Target, a bacterial DUF1499 domain-containing protein: MVSSGSGAGVEGLGATENKLAPCPNSPNCVSTQSEAKRHAMEPLPYLQTREASKERILSILKGMRRMEIVTLTESTIHVKFRTALWKFVDDVEFLFDDRTRAVHFRSASRVGYYDFGLNRRRMKEISEKYLEAVEN

Starting binder, a nanobody (VHH): EVQLVESGGGLVQTGDSLRLSCAASGSDFPILVMAWFRQAPGKQRELVARVMLDGSTAYADFAKVRFTISRDTAKQTVYLQMSSLRPEDTAVYYCAVKDERGSYWGQGTQVTVSS

Co-folded model of the target and the binder:
């Protein structure tokens, strides 16, 4: 197991009511709540209920490699992913917003500057799998 | 093309210290990450420690107490100070770096720790 020598910003990353932390000024972050095109992604619509939507996201996450659940609340999911060789950590956070019936998310690397598109690819994969359930 | 040259390996006794060095040359881009990996016979290659351009570090659990990674950005050189060496630290140690284009690896330096 590899541990990071930097804890700056990581322990402070978390959802508050209806808001995910903003992306830093680096390309290794994507968010459904960012206005900047380099970071922006589309939020996901709810399934029938918040609980159904959350269960679907969790099912997808649990099928992914090197994933660990950090926290779960009624309206949030926070997981982390580790890369296999270099052991970089990415935080992935979901916020389930009942008011808009939308699933918001943020995926960001804890350290470094370039992620070679990994955060966007991960969230695209998750989004595509999730949307298969919506079409049904 | 990025070239990496490791040095400082060798045969030592349990409890000894060694300092590994690796100089990088030929990169057209800033080196964002420098790292040491190791591979013992019959084992998979594993991260020992890495250091980012901003100085932040990460260590494998086995290395946290006994090893220190550092870099000299002006010389494009990364160091691994290894203390309190044990026979299980015996491995080929590889220098590795990342820039915005990819990862590059040295040929490795042998560290052998005798009891």
């Amino acid at each position: 197991m590899v541990s990071s020598g930097s804890g700056a910003g990581v322990e402070g990353l978390g959802a508050t009511e209806n808001k995910l932390a903003p992306c830093p000024n680096s390309p290794n972050c994507v968010s459904t709540q960012s206005e900047a095109k380099r970071h922006a992604m589309e939020p996901l619509p709810y399934l029938q209920t918040r609980e159904a939507s959350k269960e679907r996201i969790l099912s997808i996450l649990k099928g992914m490699r090197r994933m660990e659940i950090v926290t779960l609340t009624e309206s949030t999911i926070h997981v982390k992913f580790r890369t296999a060789l270099w052991k970089f950590v990415d935080d992935v956070e979901f916020l389930f917003d009942d008011r808009t019936r939308a699933v918001h998310f943020r995926s960001a690397s804890r350290v470094g500057y370039y992620d070679f598109g990994l955060n966007r690819r991960r969230m695209k994969e998750i989004s595509e799998k999730y949307l298969e359930a919506v079409e049904n | 093309e990025v070239q990496l040259v490791e040095s400082g390996g060798g045969l030592v006794q349990t409890g000894d210290s060694l300092r590994l060095s690796c100089a990088a040359s030929g990169s057209d881009f800033p080196i964002l990450v420098m790292a040491w990996f190791r591979q013992a016979p019959g084992k998979q290659r594993e991260l020992v420690a890495r250091v980012m351009l901003d100085g932040s570090t990460a260590y494998a659990d086995f290395a946290k107490v006994r090893f220190t990674i550092s870099r000299d950005t002006a010389k494009q050189t990364v160091y691994l100070q290894m203390s309190s060496l044990r026979p299980e630290d015996t491995a080929v140690y590889y220098c590795a770096v990342k820039d915005e284009r990819g990862s590059y690896w040295g040929q490795g330096t042998q560290v052998t720790v005798s009891s």

The site is rich in aromatic residues and is formed mainly by two stretches of the target. One runs from loop residues L85 and W86 into strand residues K87 and F88, and the other is a loop from V111 to F116. Numbering is sequential along each chain and follows no antibody scheme.

In the starting complex, target W86 is surrounded by binder V33, A35, F37, A96 and K98, and its backbone hydrogen-bonds to binder R50. Target F88 meets binder V33, R50, M52 and K98. Around this core, binder F37 and W105 rest on target L85, binder L47 on target K87, binder M52 on target V111, and binder L32 and E100 on target Y114.

All structures here are predictions, and effects on binding are computed from them, not measured. Each candidate is made from the baseline, the best design so far.

Candidate 1 substitutes K to P at position 98, in CDR3, and ranks lower than the starting design. The binder's lysine lies against target W86 and F88, whereas the proline variant cannot be placed reliably on the target. Proline lacks lysine's long aliphatic stem and restricts the backbone, so either lost packing or a distorted CDR3 could be responsible. K98 stays.

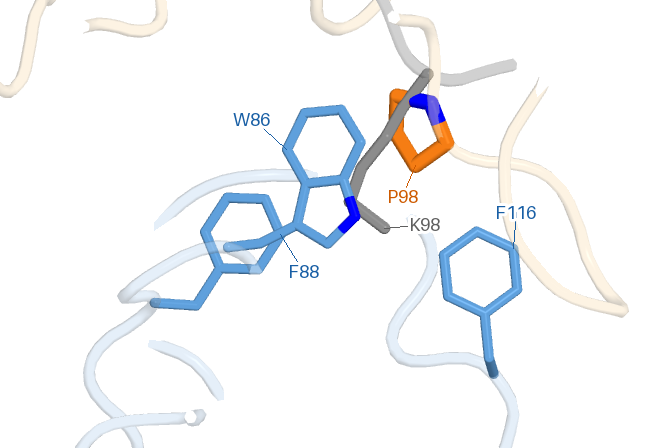
K to P at binder position 98, with the old side chain in gray, the new one in orange, and target W86, F88 and F116 in blue. Throughout, dashed lines are the polar contacts of just the one model drawn; the text counts only contacts that most of the models share.

Candidate 2, T to S at position 57 in CDR2, is predicted to be neutral. Neither side chain keeps a consistent contact with the target, so the missing methyl group probably matters little to the interface. The baseline is unchanged.

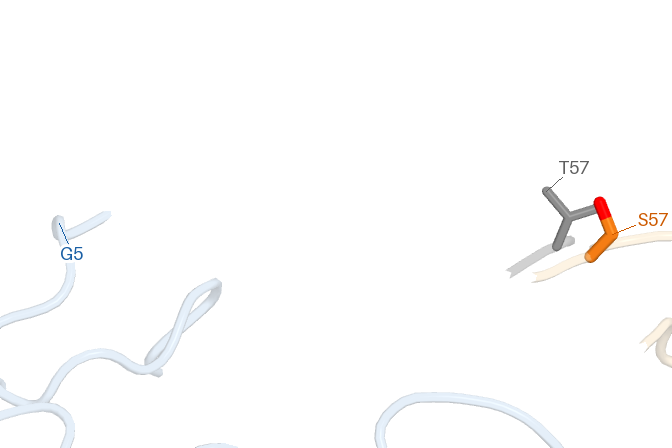
T to S at binder position 57, shown with target G5.

Candidate 3 combines L to D at position 32, in CDR1, with M to N at position 52, in CDR2, and is predicted to bind more tightly. Where the leucine meets only target Y114, the aspartate lies along G112, Y113 and Y114 and hydrogen-bonds to the Y113 backbone. A short carboxylate is a natural partner for an exposed backbone NH in a loop.

Binder N52 keeps the contact with target V111 but gives up F88, while binder R50 gains a hydrogen bond to the backbone of target K87. This comparison alone cannot divide the credit, and both substitutions enter the baseline.

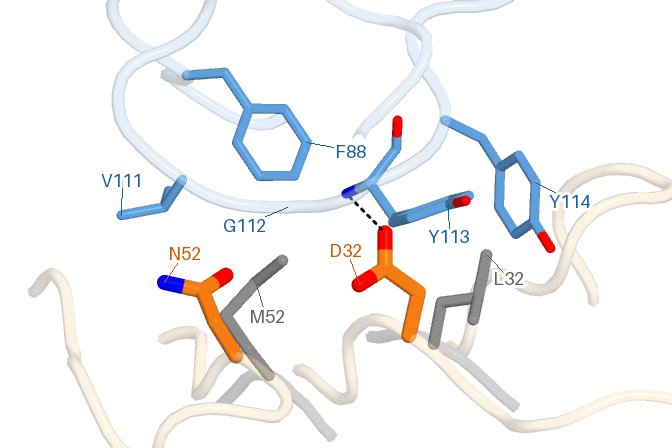
L to D at binder position 32 and M to N at position 52, with target F88, V111, G112, Y113 and Y114.

Candidate 4 pairs S to D at position 56, in CDR2, with S to A at position 103, in CDR3. The pair is predicted to be deleterious. Binder D56 settles against target V111, which the serine only grazes, and position 103 stays at the fringe of target W86. Binder K98 shifts from target F88 to F116. Holding a charge against a valine may cost hydration without offering a polar partner, though the two substitutions are not separated. Neither is kept.

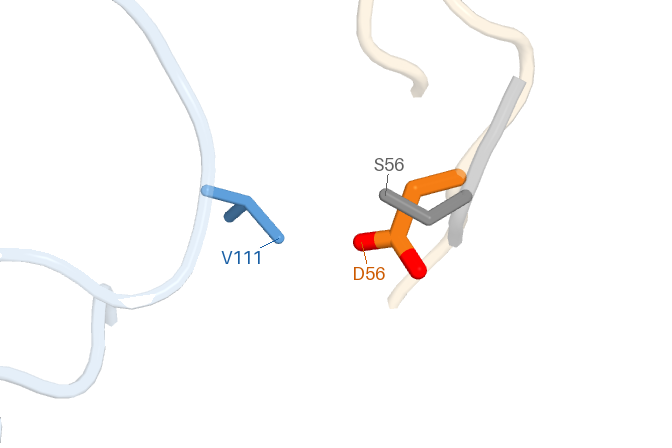
S to D at binder position 56, beside target V111.

Candidate 5 makes the substitution N to M at position 52 and ranks higher. The restored methionine spans target F88 and V111, whereas asparagine reaches only V111. A long, flexible, nonpolar side chain appears to suit this hydrophobic pair, even though binder K98 loses its own contact with F88.

This becomes the baseline. It differs from the start only by binder D32, so the predicted gain up to this point can be assigned to that aspartate.

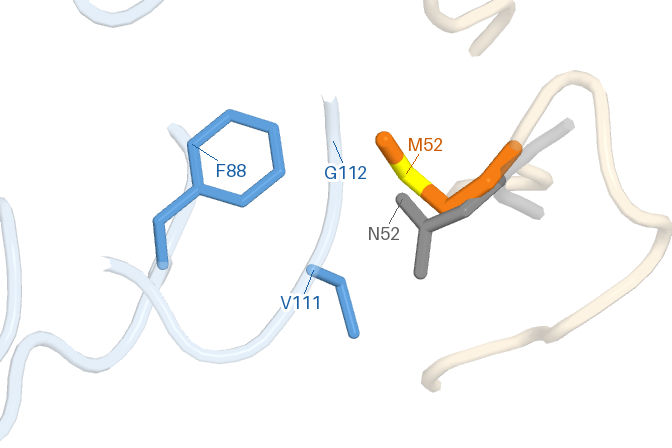
N to M at binder position 52, with target F88, V111 and G112.

Candidate 6 carries D to P at position 32 and S to E at position 103, and is predicted to be severely damaging. Binder P32 touches only target Y114, giving up G112, Y113 and the backbone hydrogen bond. Binder E100 also loses a hydrogen bond that it makes to Y114 in the baseline. Binder E103 does gain packing and a hydrogen bond with target W86, so the loosened hold on the target's tyrosine loop is the likelier cause. The candidate is dropped.

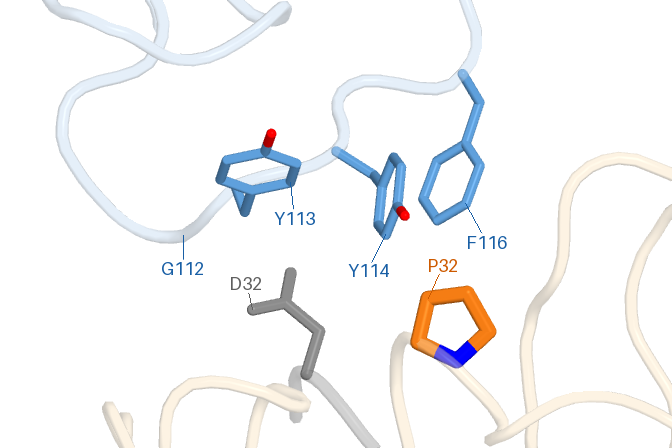
D to P at binder position 32, with target G112, Y113, Y114 and F116.

With R to K at position 50, in CDR2, candidate 7 is predicted to bind more weakly. Like the arginine, the lysine hydrogen-bonds to the backbone of target W86 and K87 and lies against F88. The differences are nearby, where binder M52 loses contact with F88 and binder K98 regains it. The contacts give no clear explanation, although arginine's broad, flat guanidinium group may organize this patch better than an amine does. R50 remains.

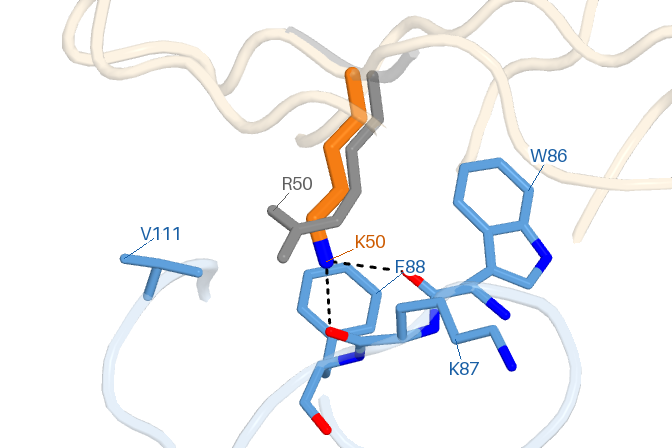
R to K at binder position 50, with target W86, K87, F88 and V111.

Candidate 8 brings together D to N at position 32, V to I at position 33 and S to D at position 103. It ranks far lower. Although close to aspartate in shape, binder N32 only brushes target Y113 and makes no backbone hydrogen bond. Binder I33 contacts target W86 and F88 as the valine does, binder D103 gains packing and a hydrogen bond with W86, and binder K98 picks up target F116. The visible loss is at position 32, suggesting that the carboxylate itself matters, but the other substitutions may contribute. None is carried forward.

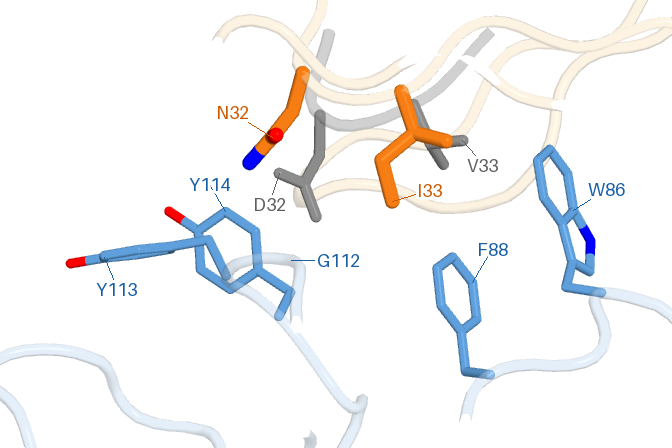
V to I at binder position 33 and D to N at position 32, with target W86, F88, G112, Y113 and Y114.

In candidate 9, the substitutions are D to W at position 32, K to Y at position 98 and E to L at position 100. Predicted binding is much weaker. Binder Y98 reaches target F88 and F116 as well as W86, and binder S103 now rests on W86. However, binder W32 keeps only target G112 and Y113, without the backbone hydrogen bond, and binder L100 touches target Y114 but cannot hydrogen-bond through its side chain. Added hydrophobic bulk seems a poor exchange for the polar bonds to this loop. The baseline stands.

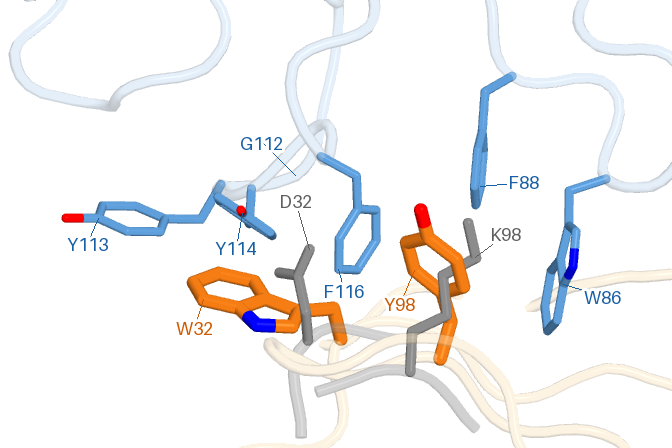
D to W at binder position 32 and K to Y at position 98, with target W86, F88, G112, Y113, Y114 and F116.

Candidate 10 introduces A to Y at position 58, K to R at position 98 and S to E at position 103, a set predicted to be advantageous. In CDR2, binder Y58 reaches target K87, where the alanine has no lasting contact. Binder R98 keeps target W86 and adds F116, and binder E103 turns a glancing contact with W86 into packing and a hydrogen bond. Binder L47 now touches W86 too.

Each change is chemically plausible: a tyrosine ring can lie along a lysine stem, arginine sits well against aromatic rings, and glutamate can accept a hydrogen bond from the indole NH. None is tested alone, so the credit belongs to the set, and all three join the baseline.

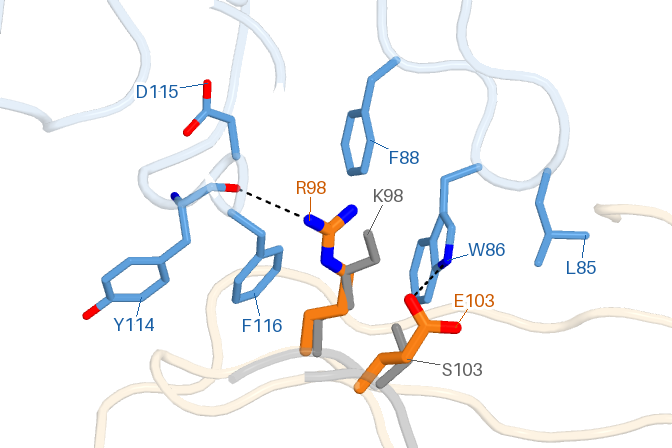
K to R at binder position 98 and S to E at position 103, with target L85, W86, F88, Y114, D115 and F116.

Candidate 11 has D to P at position 32, A to Q at position 96 and E to L at position 103. It is predicted to be strongly deleterious. No dependable model of the complex emerges, so only the old contacts can guide the explanation. The substitutions remove the side chains that hydrogen-bond to the target's Y113 backbone and W86 ring, and glutamine may be too large for the space that binder A96 fills beside W86. All are discarded.

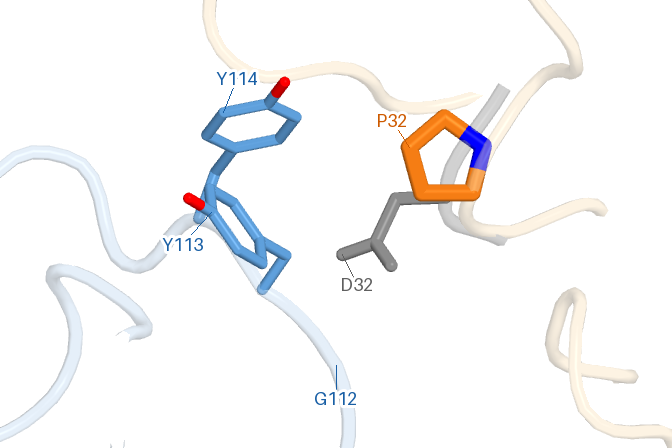
D to P at binder position 32, with the variant superimposed on the earlier design's pose beside target G112, Y113 and Y114.

Candidate 12, with D to G at position 32 and R to Y at position 98, ranks much lower than the baseline. Binder G32 has no stable contact with the target, so the aspartate's whole grip on target G112 to Y114 is gone. Binder Y98 retains target W86 and F116 and adds F88. As in candidate 9, wider aromatic contact at position 98 does not appear to make up for the loss at position 32. The baseline keeps D32 and R98.

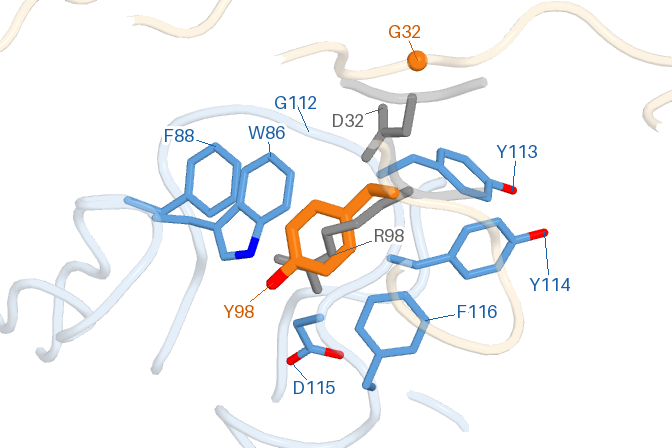
R to Y at binder position 98 and D to G at position 32, with target W86, F88 and G112 to F116.

Candidate 13 changes Y to R at position 58, A to G at position 96 and E to Q at position 100, and is predicted to be damaging. Binder R58 still lies against target K87 but brings a positive charge close to target R82. Binder G96 scarcely reaches target W86, which also loses binder L47 while gaining binder W105. Binder Q100 preserves both the packing and the hydrogen bond with target Y114. Charge repulsion and a looser fit around W86 are therefore the more likely causes. The substitutions are not retained.

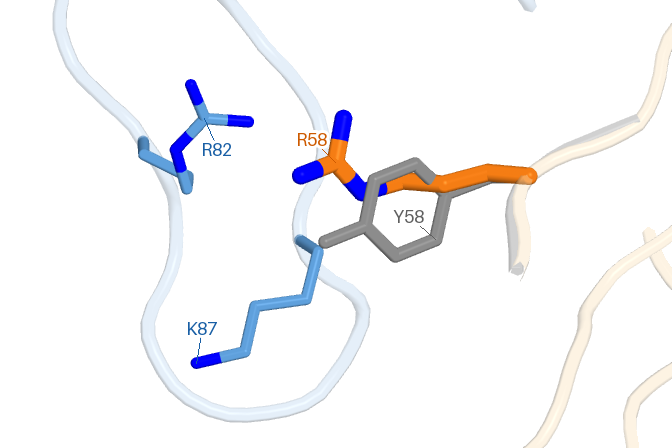
Y to R at binder position 58, with target R82 and K87.

Candidate 14 combines D to N at position 32, R to H at position 50 and D to K at position 99. It is predicted to bind far more weakly. Binder N32 again only skims target Y113. The shorter binder H50 keeps target F88 and the hydrogen bond to the W86 backbone, but loses the one to K87. Position 99 is peripheral with either residue. Elsewhere, binder E103 loses its packing against target W86, and binder R98 gains F88. Losing backbone hydrogen bonds on both stretches of the site could explain the size of the drop. The baseline holds.

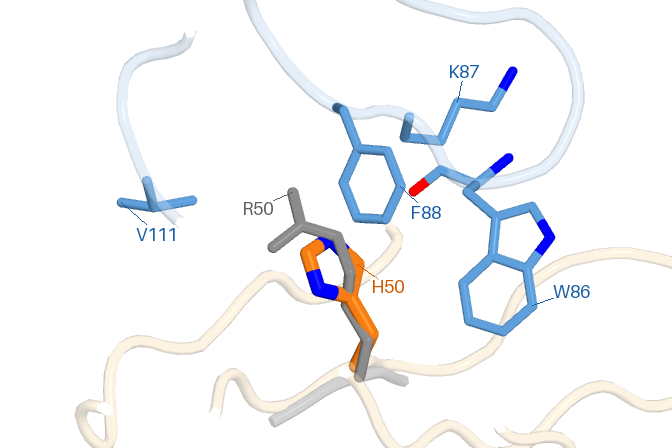
R to H at binder position 50, with target W86, K87, F88 and V111.

Candidate 15 substitutes V to I at position 33 and D to E at position 99, and ranks lower. Binder I33 keeps the valine's contacts with target W86 and F88, and binder E99 stays at the margin of target Y114 and F116. Target F88 gains binder R98 but loses binder M52. The larger isoleucine may nudge the methionine aside, but that contact is not lost with I33 in candidate 8, so the cause remains uncertain. Neither substitution is adopted.

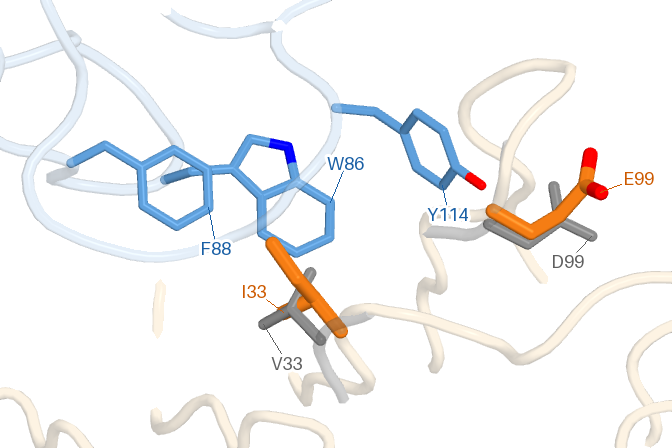
V to I at binder position 33 and D to E at position 99, with target W86, F88 and Y114.

The best design overall is candidate 10: EVQLVESGGGLVQTGDSLRLSCAASGSDFPIDVMAWFRQAPGKQRELVARVMLDGSTYYADFAKVRFTISRDTAKQTVYLQMSSLRPEDTAVYYCAVRDERGEYWGQGTQVTVSS

It differs from the start by L to D at position 32, A to Y at position 58, K to R at position 98 and S to E at position 103. It ranks far higher than the starting nanobody, and its interface is predicted with confidence.

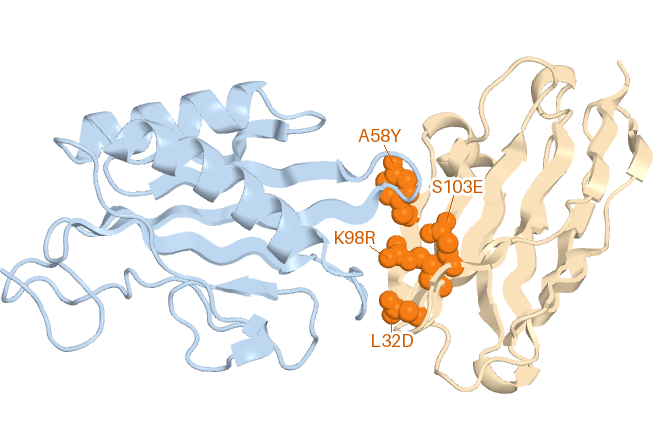
The whole final complex, with the target in pale blue, the binder in pale orange and the side chains that differ from the start as orange spheres.

Against this target, the predictions favor a binder that encloses W86 and F88 and hydrogen-bonds to the backbone on both stretches of the site. The backbone anchors are an aspartate at binder position 32, for target Y113, and an arginine at position 50, for target W86 and K87. Methionine is favored over asparagine at position 52, where it bridges target F88 and V111. These three preferences have the firmest support, since each rests on designs that differ at a single position.

Around target W86, the favored arrangement has small nonpolar side chains at binder positions 33, 35 and 96, with the larger framework residues F37, L47 and W105 covering target L85 to K87. A hydrogen-bonding side chain at position 100 engages target Y114. Binder Y58, R98 and E103 are favored as a group, supplying a ring against target K87, a long side chain across W86 and F116, and an acceptor for the W86 indole.

The predictions argue most consistently against replacing binder D32: every candidate that does so ranks far lower, although each carries other substitutions too. They also disfavor proline at position 98 and lysine at position 50. More tentatively, from combined substitutions, they discourage a positive charge near target R82, an acid against target V111, a change of size at binder position 33 or 96, and any trade of hydrogen bonds to the target's tyrosine loop for hydrophobic bulk.